Designing a minibinder for the UPF0231 protein VSAL_I2591

An aspartate on a helix of the target, the UPF0231 protein VSAL_I2591 from Aliivibrio salmonicida, marks the spot where a strand, a loop and a helix of the starting binder converge. This 67-residue binder pairs its second strand with the target's first and lays its helices against a largely acidic surface. All structures and binding changes described here come from computation, and none was measured in an experiment.

Target sequence: MDYEFKKNTLDGTYHANFSMGHEAMGRWLVEDVAKDTELLAELYKQIAAVKNTQDEWKLSGKVMTLVLTDQEVIVQENALFENSEEEFEEDIHIYDDECISVCGLEDFETMLQSWEAFIRRF

Starting binder: QEEIDGVITFRGRADSPAERLQERLRRLLRRLGLRTRAALRFVRAIVRWFRRARKARRNGVELAAAQ

Computed backbone of the complex, before any changes:
């Protein structure tokens, strides 16, 4: 998972570009996390809480939903997440694979630490 | 870590073996035109199993080393 964090120093806006399959992670990071240090602290707490357990922690944001488990972290568009619960048979449903990002818990923690360091410095 | 034309840029990487496996499998699905929920769930299950298997081996090595 490759990521590129940017700050436009003229208008103070942040942007994130993520490698193929992780586009949703970049959108979630900028839109739902941004500079929210209280959320970052909660995320670190929950990362530690799910390690080596069968527990799941879920955070519903504005347009994205985050799911933390010991094995994987999922970021998914809220509309896509809700569609998986519809009455219809969804196994053959075509979807935009840019709307879901999945990575390991350690990889997520590393990325999140890099984001925190970036927003604290710039 | 660099500023060009009023934009500060930081580049980072989380490149585990599980990430490389997922990238290859997702790229294969795109090449085959398999863009279904079932196909993605299959890739996710394989990669999750791989992460779990690797973690079990690391925990075993750490336990042995602690003796």
């Amino acid at each position: 998972m490759d990521y590129e964090f940017k700050k436009n120093t003229l208008d103070g806006t942040y942007h994130a570009n993520f490698s193929m399959g992780h586009e949703a992670m970049g959108r979630w990071l900028v839109e739902d996390v941004a500079k929210d240090t209280e959320l970052l602290a909660e995320l670190y707490k929950q990362i530690a809480a799910v390690k080596n357990t069968q527990d799941e922690w879920k955070l519903s944001g504005k347009v994205m939903t985050l799911v933390l488990t010991d094995q994987e972290v999922i970021v998914q568009e809220n509309a896509l997440f809700e569609n998986s619960e519809e009455e219809f048979e969804e196994d053959i449903h075509i979807y935009d694979d840019e709307c879901i990002s999945v990575c390991g818990l350690e990889d997520f923690e590393t990325m999140l630490q890099s984001w925190e360091a970036f927003i604290r410095r710039f | 870590q660099e500023e060009i034309d009023g934009v500060i840029t930081f580049r980072g990487r989380a490149d585990s073996p599980a990430e490389r496996l997922q990238e290859r499998l997702r790229r294969l699905l795109r090449r085959l035109g398999l863009r279904t929920r079932a196909a993605l769930r299959f890739v996710r299950a394989i990669v999750r199993w791989f992460r779990r298997a690797r973690k079990a081996r690391r925990n075993g090595v750490e336990l042995a080393a602690a003796q």

Each candidate carries substitutions in the binder and is compared with the parent, the best design so far.

Problem: What does F10->L do in the binder's pairing strand?

Solution: Predicted affinity holds level, and the parent stays. Leucine keeps the backbone hydrogen bond with target F5 and the packing against target F5 and F118, losing touch with S114. A smaller hydrophobic side chain appears sufficient for this aromatic patch.

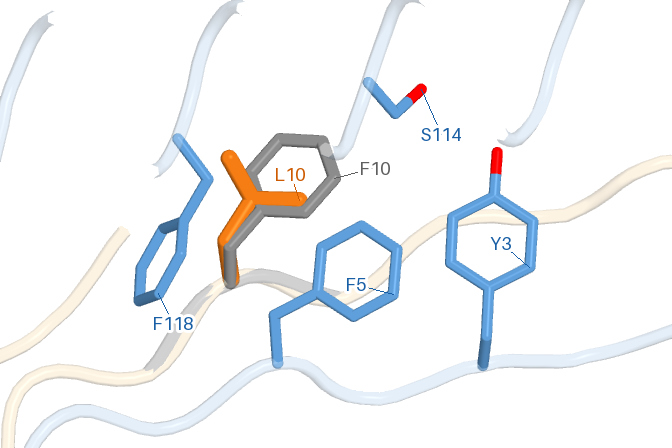
F10->L, with the old side chain in gray, the new one in orange and target Y3, F5, S114 and F118 in blue. Dashes in these pictures mark polar contacts in a single prediction; the text counts only contacts that most of the models share.

Problem: How does S16->T/R30->H/R48->A, spread over a loop and both helices, fare?

Solution: There is little change in predicted affinity, so the candidate is set aside. T16 keeps a hydrogen bond to target D107 and adds packing there, while H30 and A48 give up salt bridges to target D97 and E72, respectively. Gains and losses may cancel.

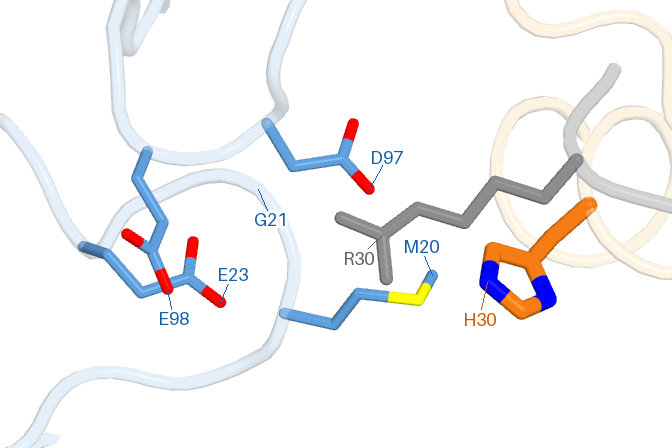
R30->H beside target M20, G21 and D97.

Problem: What follows from R26->M/R37->F, which replaces an arginine in each helix?

Solution: Predicted affinity rises, and this candidate becomes the parent. Binder R26 hydrogen-bonds to the target backbone at G21, D97 and I100, whereas M26 rests against target Y95. F37 loses the arginine's hydrogen bond to target L80, but keeps the backbone bond with H93 and packs against H93 and Y95. Nonpolar side chains may suit the rings of this target loop better, though neither substitution is tested alone.

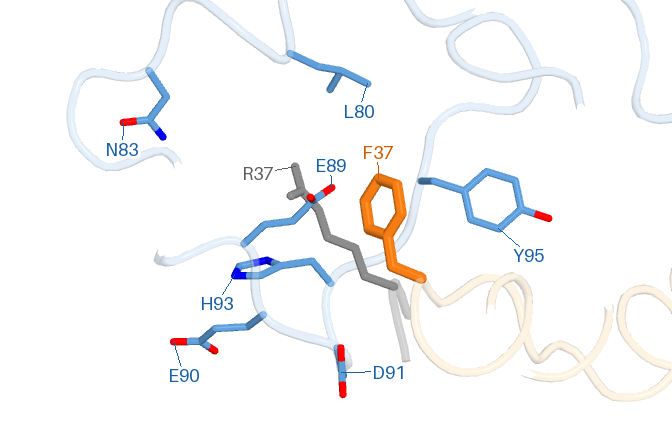
R37->F among target L80, E90, H93 and Y95.

Problem: What is the effect of V7->W/M26->F/A38->N, which enlarges side chains in the pairing strand and both helices?

Solution: Predicted affinity falls, and the parent is retained. W7 reaches beyond target K6 to K7, N8 and H15, but F26 only grazes target Y95, and N38 trades alanine's backbone pairing with target D91 for a different hydrogen bond. A poorer fit to the target loop may outweigh the tryptophan's added contacts.

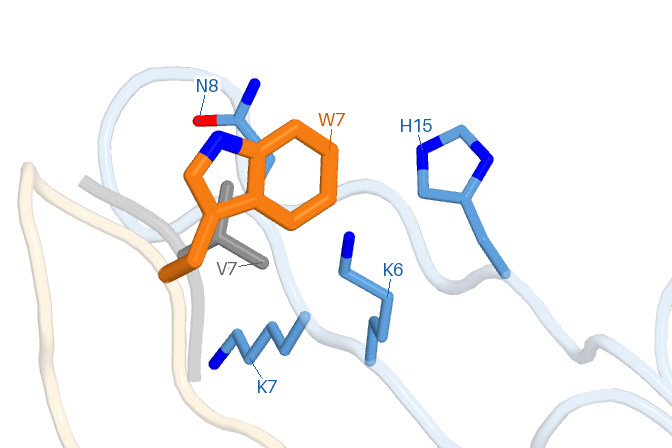
V7->W near target K6, K7, N8 and H15.

Problem: Does I4->R/F50->V, in the first strand and second helix, make a difference?

Solution: Predicted affinity is about the same, and neither substitution is kept. Neither position has a lasting contact with the target before or after, which probably explains the tolerance.

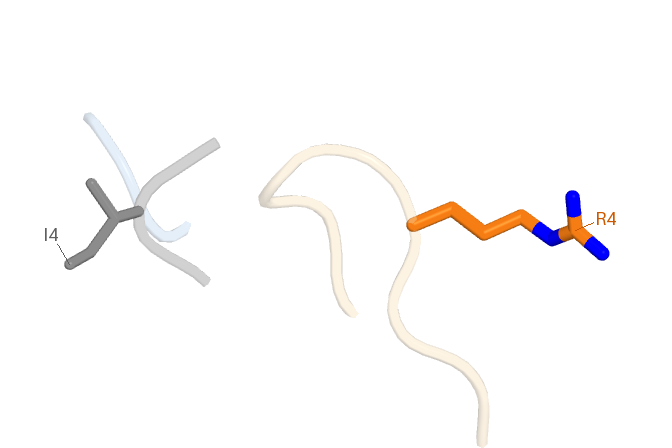
I4->R, with the old binder laid onto the new pose and no target residue close enough to draw.

Problem: What does S16->T do alone, in the loop after the pairing strand?

Solution: Predicted affinity rises slightly, and T16 is carried forward. In the parent, serine hydrogen-bonds to target E106 and D107. Threonine lets go of the E106 bond, but keeps its bonding to D107 and packs against it, perhaps helped by its extra methyl group. This suggests that the accompanying substitutions masked a small benefit earlier, although the parent has since changed.

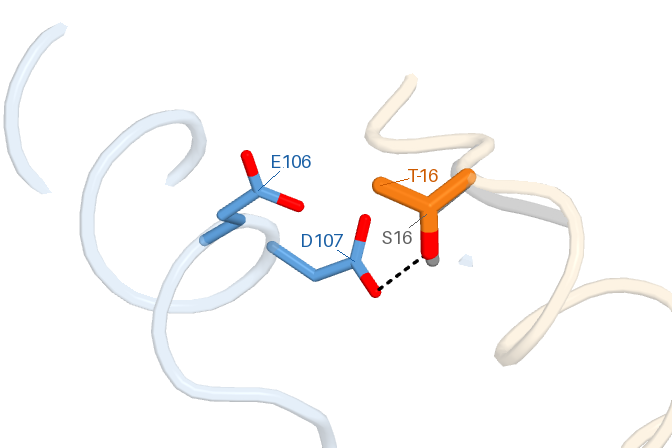
S16->T beside target E106 and D107.

Problem: How does the second helix respond to F37->H/R41->N/R44->Y?

Solution: The candidate is dropped because predicted affinity falls. H37 makes new hydrogen bonds to the target loop, with its backbone pairing shifted from target H93 to I92. N41 loses the salt bridge to target D91, and Y44 loses the one to E72 while still touching V102. Removing positive charges from an acidic surface is a plausible cost, but the shift at position 37 could also contribute.

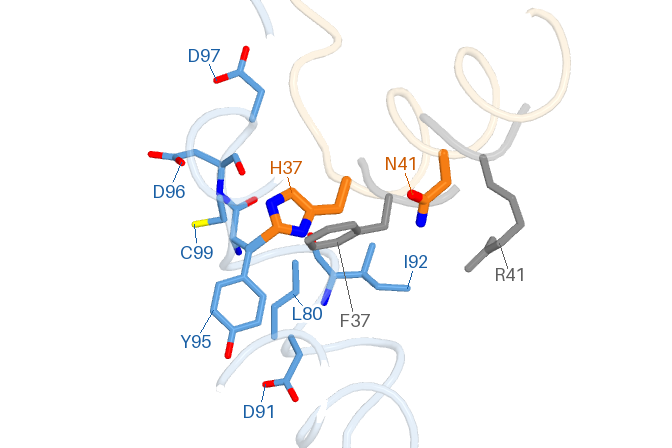
F37->H/R41->N with target L80, D91, I92, Y95 and D96.

Problem: What comes of D5->N/E23->D/W49->R, in a loop and both helices?

Solution: A slight rise in predicted affinity makes this the new parent. Binder positions 5 and 49 have no stable target contact in either form, and position 23 only brushes target M20. The contacts do not explain the gain.

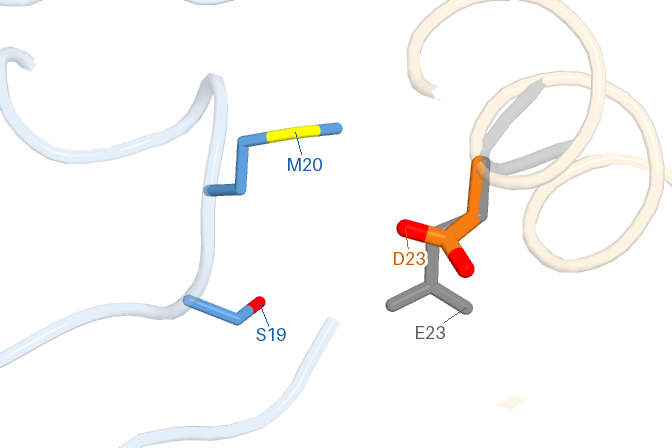
Binder E23->D near target S19 and M20.

Problem: How does F10->Y/E19->Q, in the pairing strand and first helix, compare?

Solution: Predicted affinity hardly moves, leaving the parent in place. Y10 makes the same contacts as phenylalanine. Binder E19 touches target M1 and hydrogen-bonds to H22, but lies near the like charge of D107. Neutral Q19 instead packs against target C103 and D107 and bonds to the G104 backbone, with no net benefit in this combination.

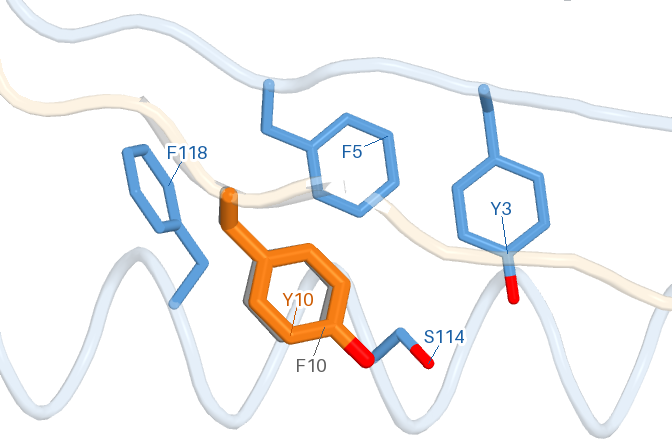
F10->Y among target Y3, F5, S114 and F118.

Problem: What happens with F10->Y/T16->K/A38->R, in the pairing strand, the following loop and the second helix?

Solution: Predicted affinity falls sharply, and the parent stands. The candidate cannot be placed reliably on the target, so its contacts are unknown. In the parent, T16 sits against target E106 and D107, and A38 pairs its backbone with target D91. Long side chains may not fit these sites despite their complementary charge. Y10 is a less likely cause, having been tolerated before.

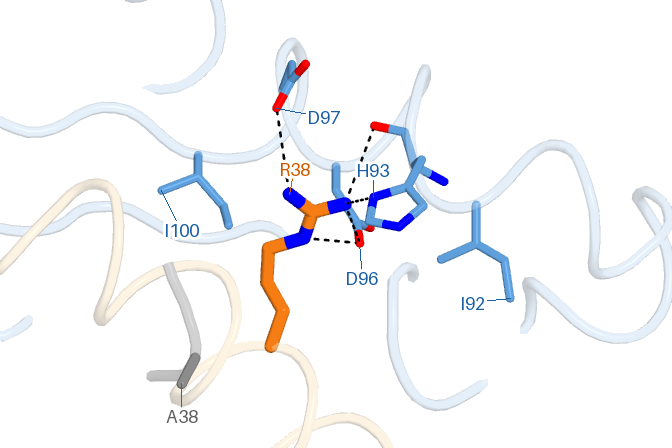
A38->R, with the old binder laid onto the new pose, near target I92, H93, D96, D97 and I100.

Problem: What does T9->D do in the pairing strand?

Solution: Predicted affinity falls, so threonine stays. Both side chains lie against target E4 and K6, but aspartate brings a negative charge close to E4. Repulsion is the likely cause, and the neighbouring lysine apparently does not compensate.

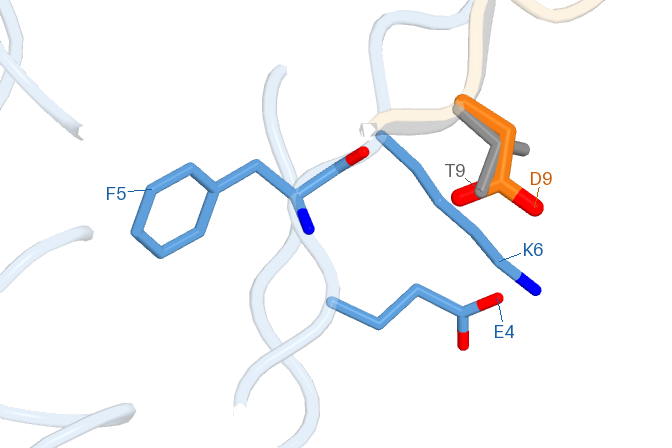
T9->D opposite target E4, F5 and K6.

Problem: Where does T16->K/R30->N, in a loop and the first helix, lead?

Solution: There is a large fall in predicted affinity, and the candidate is discarded. No dependable model of the complex emerges. The substitutions remove the threonine that bonds to target D107 and the arginine that bridges to target D97. Suspicion rests mainly on K16, since it also appears in the earlier steep fall, whereas a candidate with H30 held level. It is never tested alone, however.

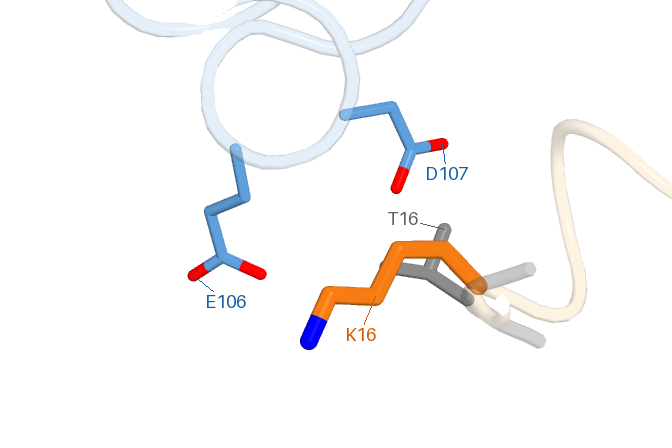
T16->K beside target E106 and D107.

Problem: What results from E19->Q/L32->R, both in the first helix?

Solution: Predicted affinity rises slightly, and both substitutions enter the parent. Q19 again exchanges contacts with target M1 and H22 for C103, D107 and G104, while binder D23 hydrogen-bonds to target M1 and H22. Position 32 makes no persistent contact before or after. Relief of repulsion near target D107 may help, but Q19 gave no gain alongside Y10, so the credit remains uncertain.

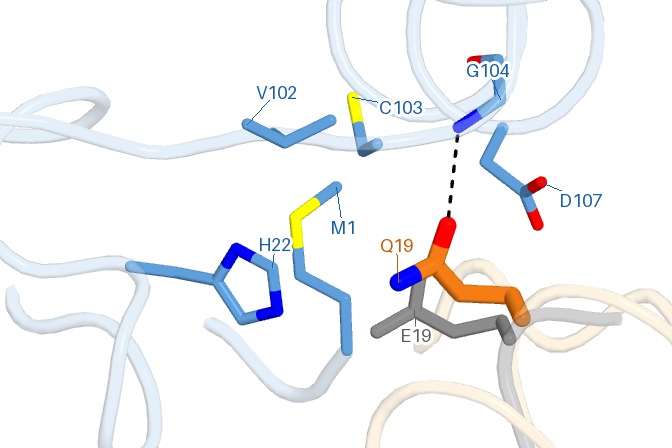
E19->Q among target M1, H22, C103, G104 and D107.

Problem: How does Q1->P/F10->L, at the binder's N terminus and in its pairing strand, turn out?

Solution: With predicted affinity essentially unchanged, the parent is kept. Binder Q1 scarcely reaches target R121, while P1 settles against F122. L10 retains backbone pairing with target F5 and packing against F118, but loses the packing against F5 and S114. Leucine again seems tolerated.

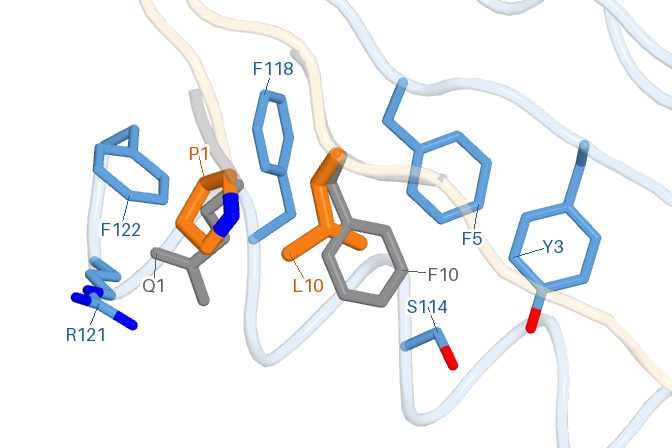
F10->L/Q1->P with target F5, S114, F118, R121 and F122.

Problem: What about A14->I/Q22->W, at the end of the pairing strand and in the first helix?

Solution: Predicted affinity falls steeply, and neither substitution is adopted. The candidate has no trustworthy bound pose. In the parent, A14 pairs with the backbone of target M1 and nestles against D107 and T110, while Q22 hydrogen-bonds to the backbone of target V102. Crowding at either position, or loss of the glutamine's bond, could be responsible.

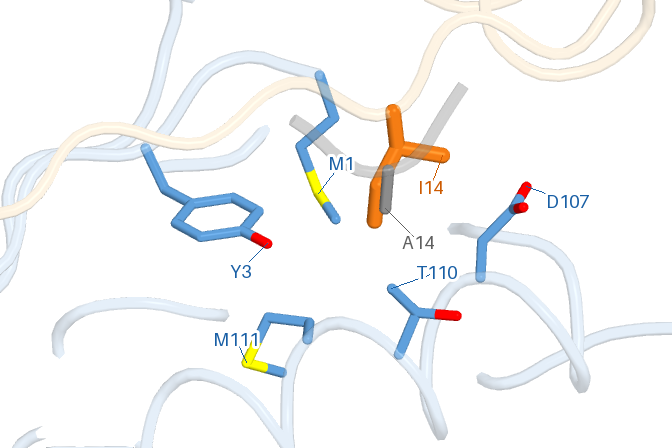
A14->I among target M1, Y3, D107, T110 and M111.

The best design overall carries D5->N/S16->T/E19->Q/E23->D/R26->M/L32->R/R37->F/W49->R. Its predicted affinity is far above that of the starting binder, and its interface is modelled with moderate confidence.

Final binder: QEEINGVITFRGRADTPAQRLQDRLMRLLRRRGLRTFAALRFVRAIVRRFRRARKARRNGVELAAAQ

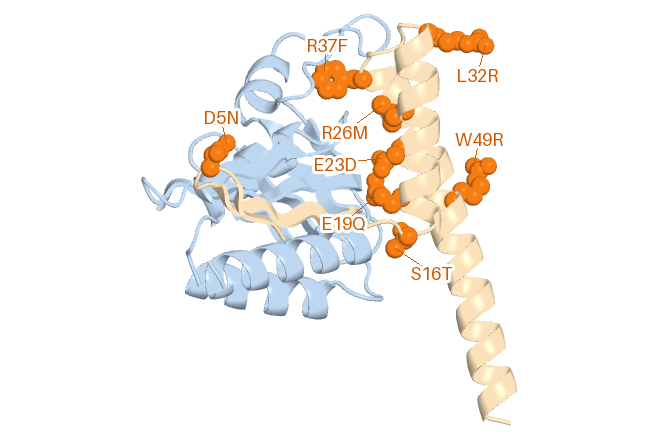
The final complex, with the target in pale blue, the binder in pale orange and side chains that differ from the start as orange spheres.

The predictions favor a binder whose residues 6 to 14 run along target residues 1 to 9, backbone to backbone. Binder I8 and F10 supply hydrophobic packing around target F118, with leucine or tyrosine also tolerated at position 10. Around target D107, the preferred set is uncharged: a small A14, a hydrogen-bonding T16 and, less certainly, Q19.

Facing the target loop around Y95, the predictions favor nonpolar M26 and F37 as a pair, though only F37 keeps a steady contact in the final model. Binder R30, R35, R41, R44 and K55 provide positive partners for target D97, E90, D91, E72 and D70. The clearest thing to avoid is an acidic residue at binder position 9. Combined substitutions also argue against lysine at 16, added bulk at 14, 22 or 38, and replacing F37, R41 and R44 together. Even on this acidic target, positive charge appears useful only where the side chain fits.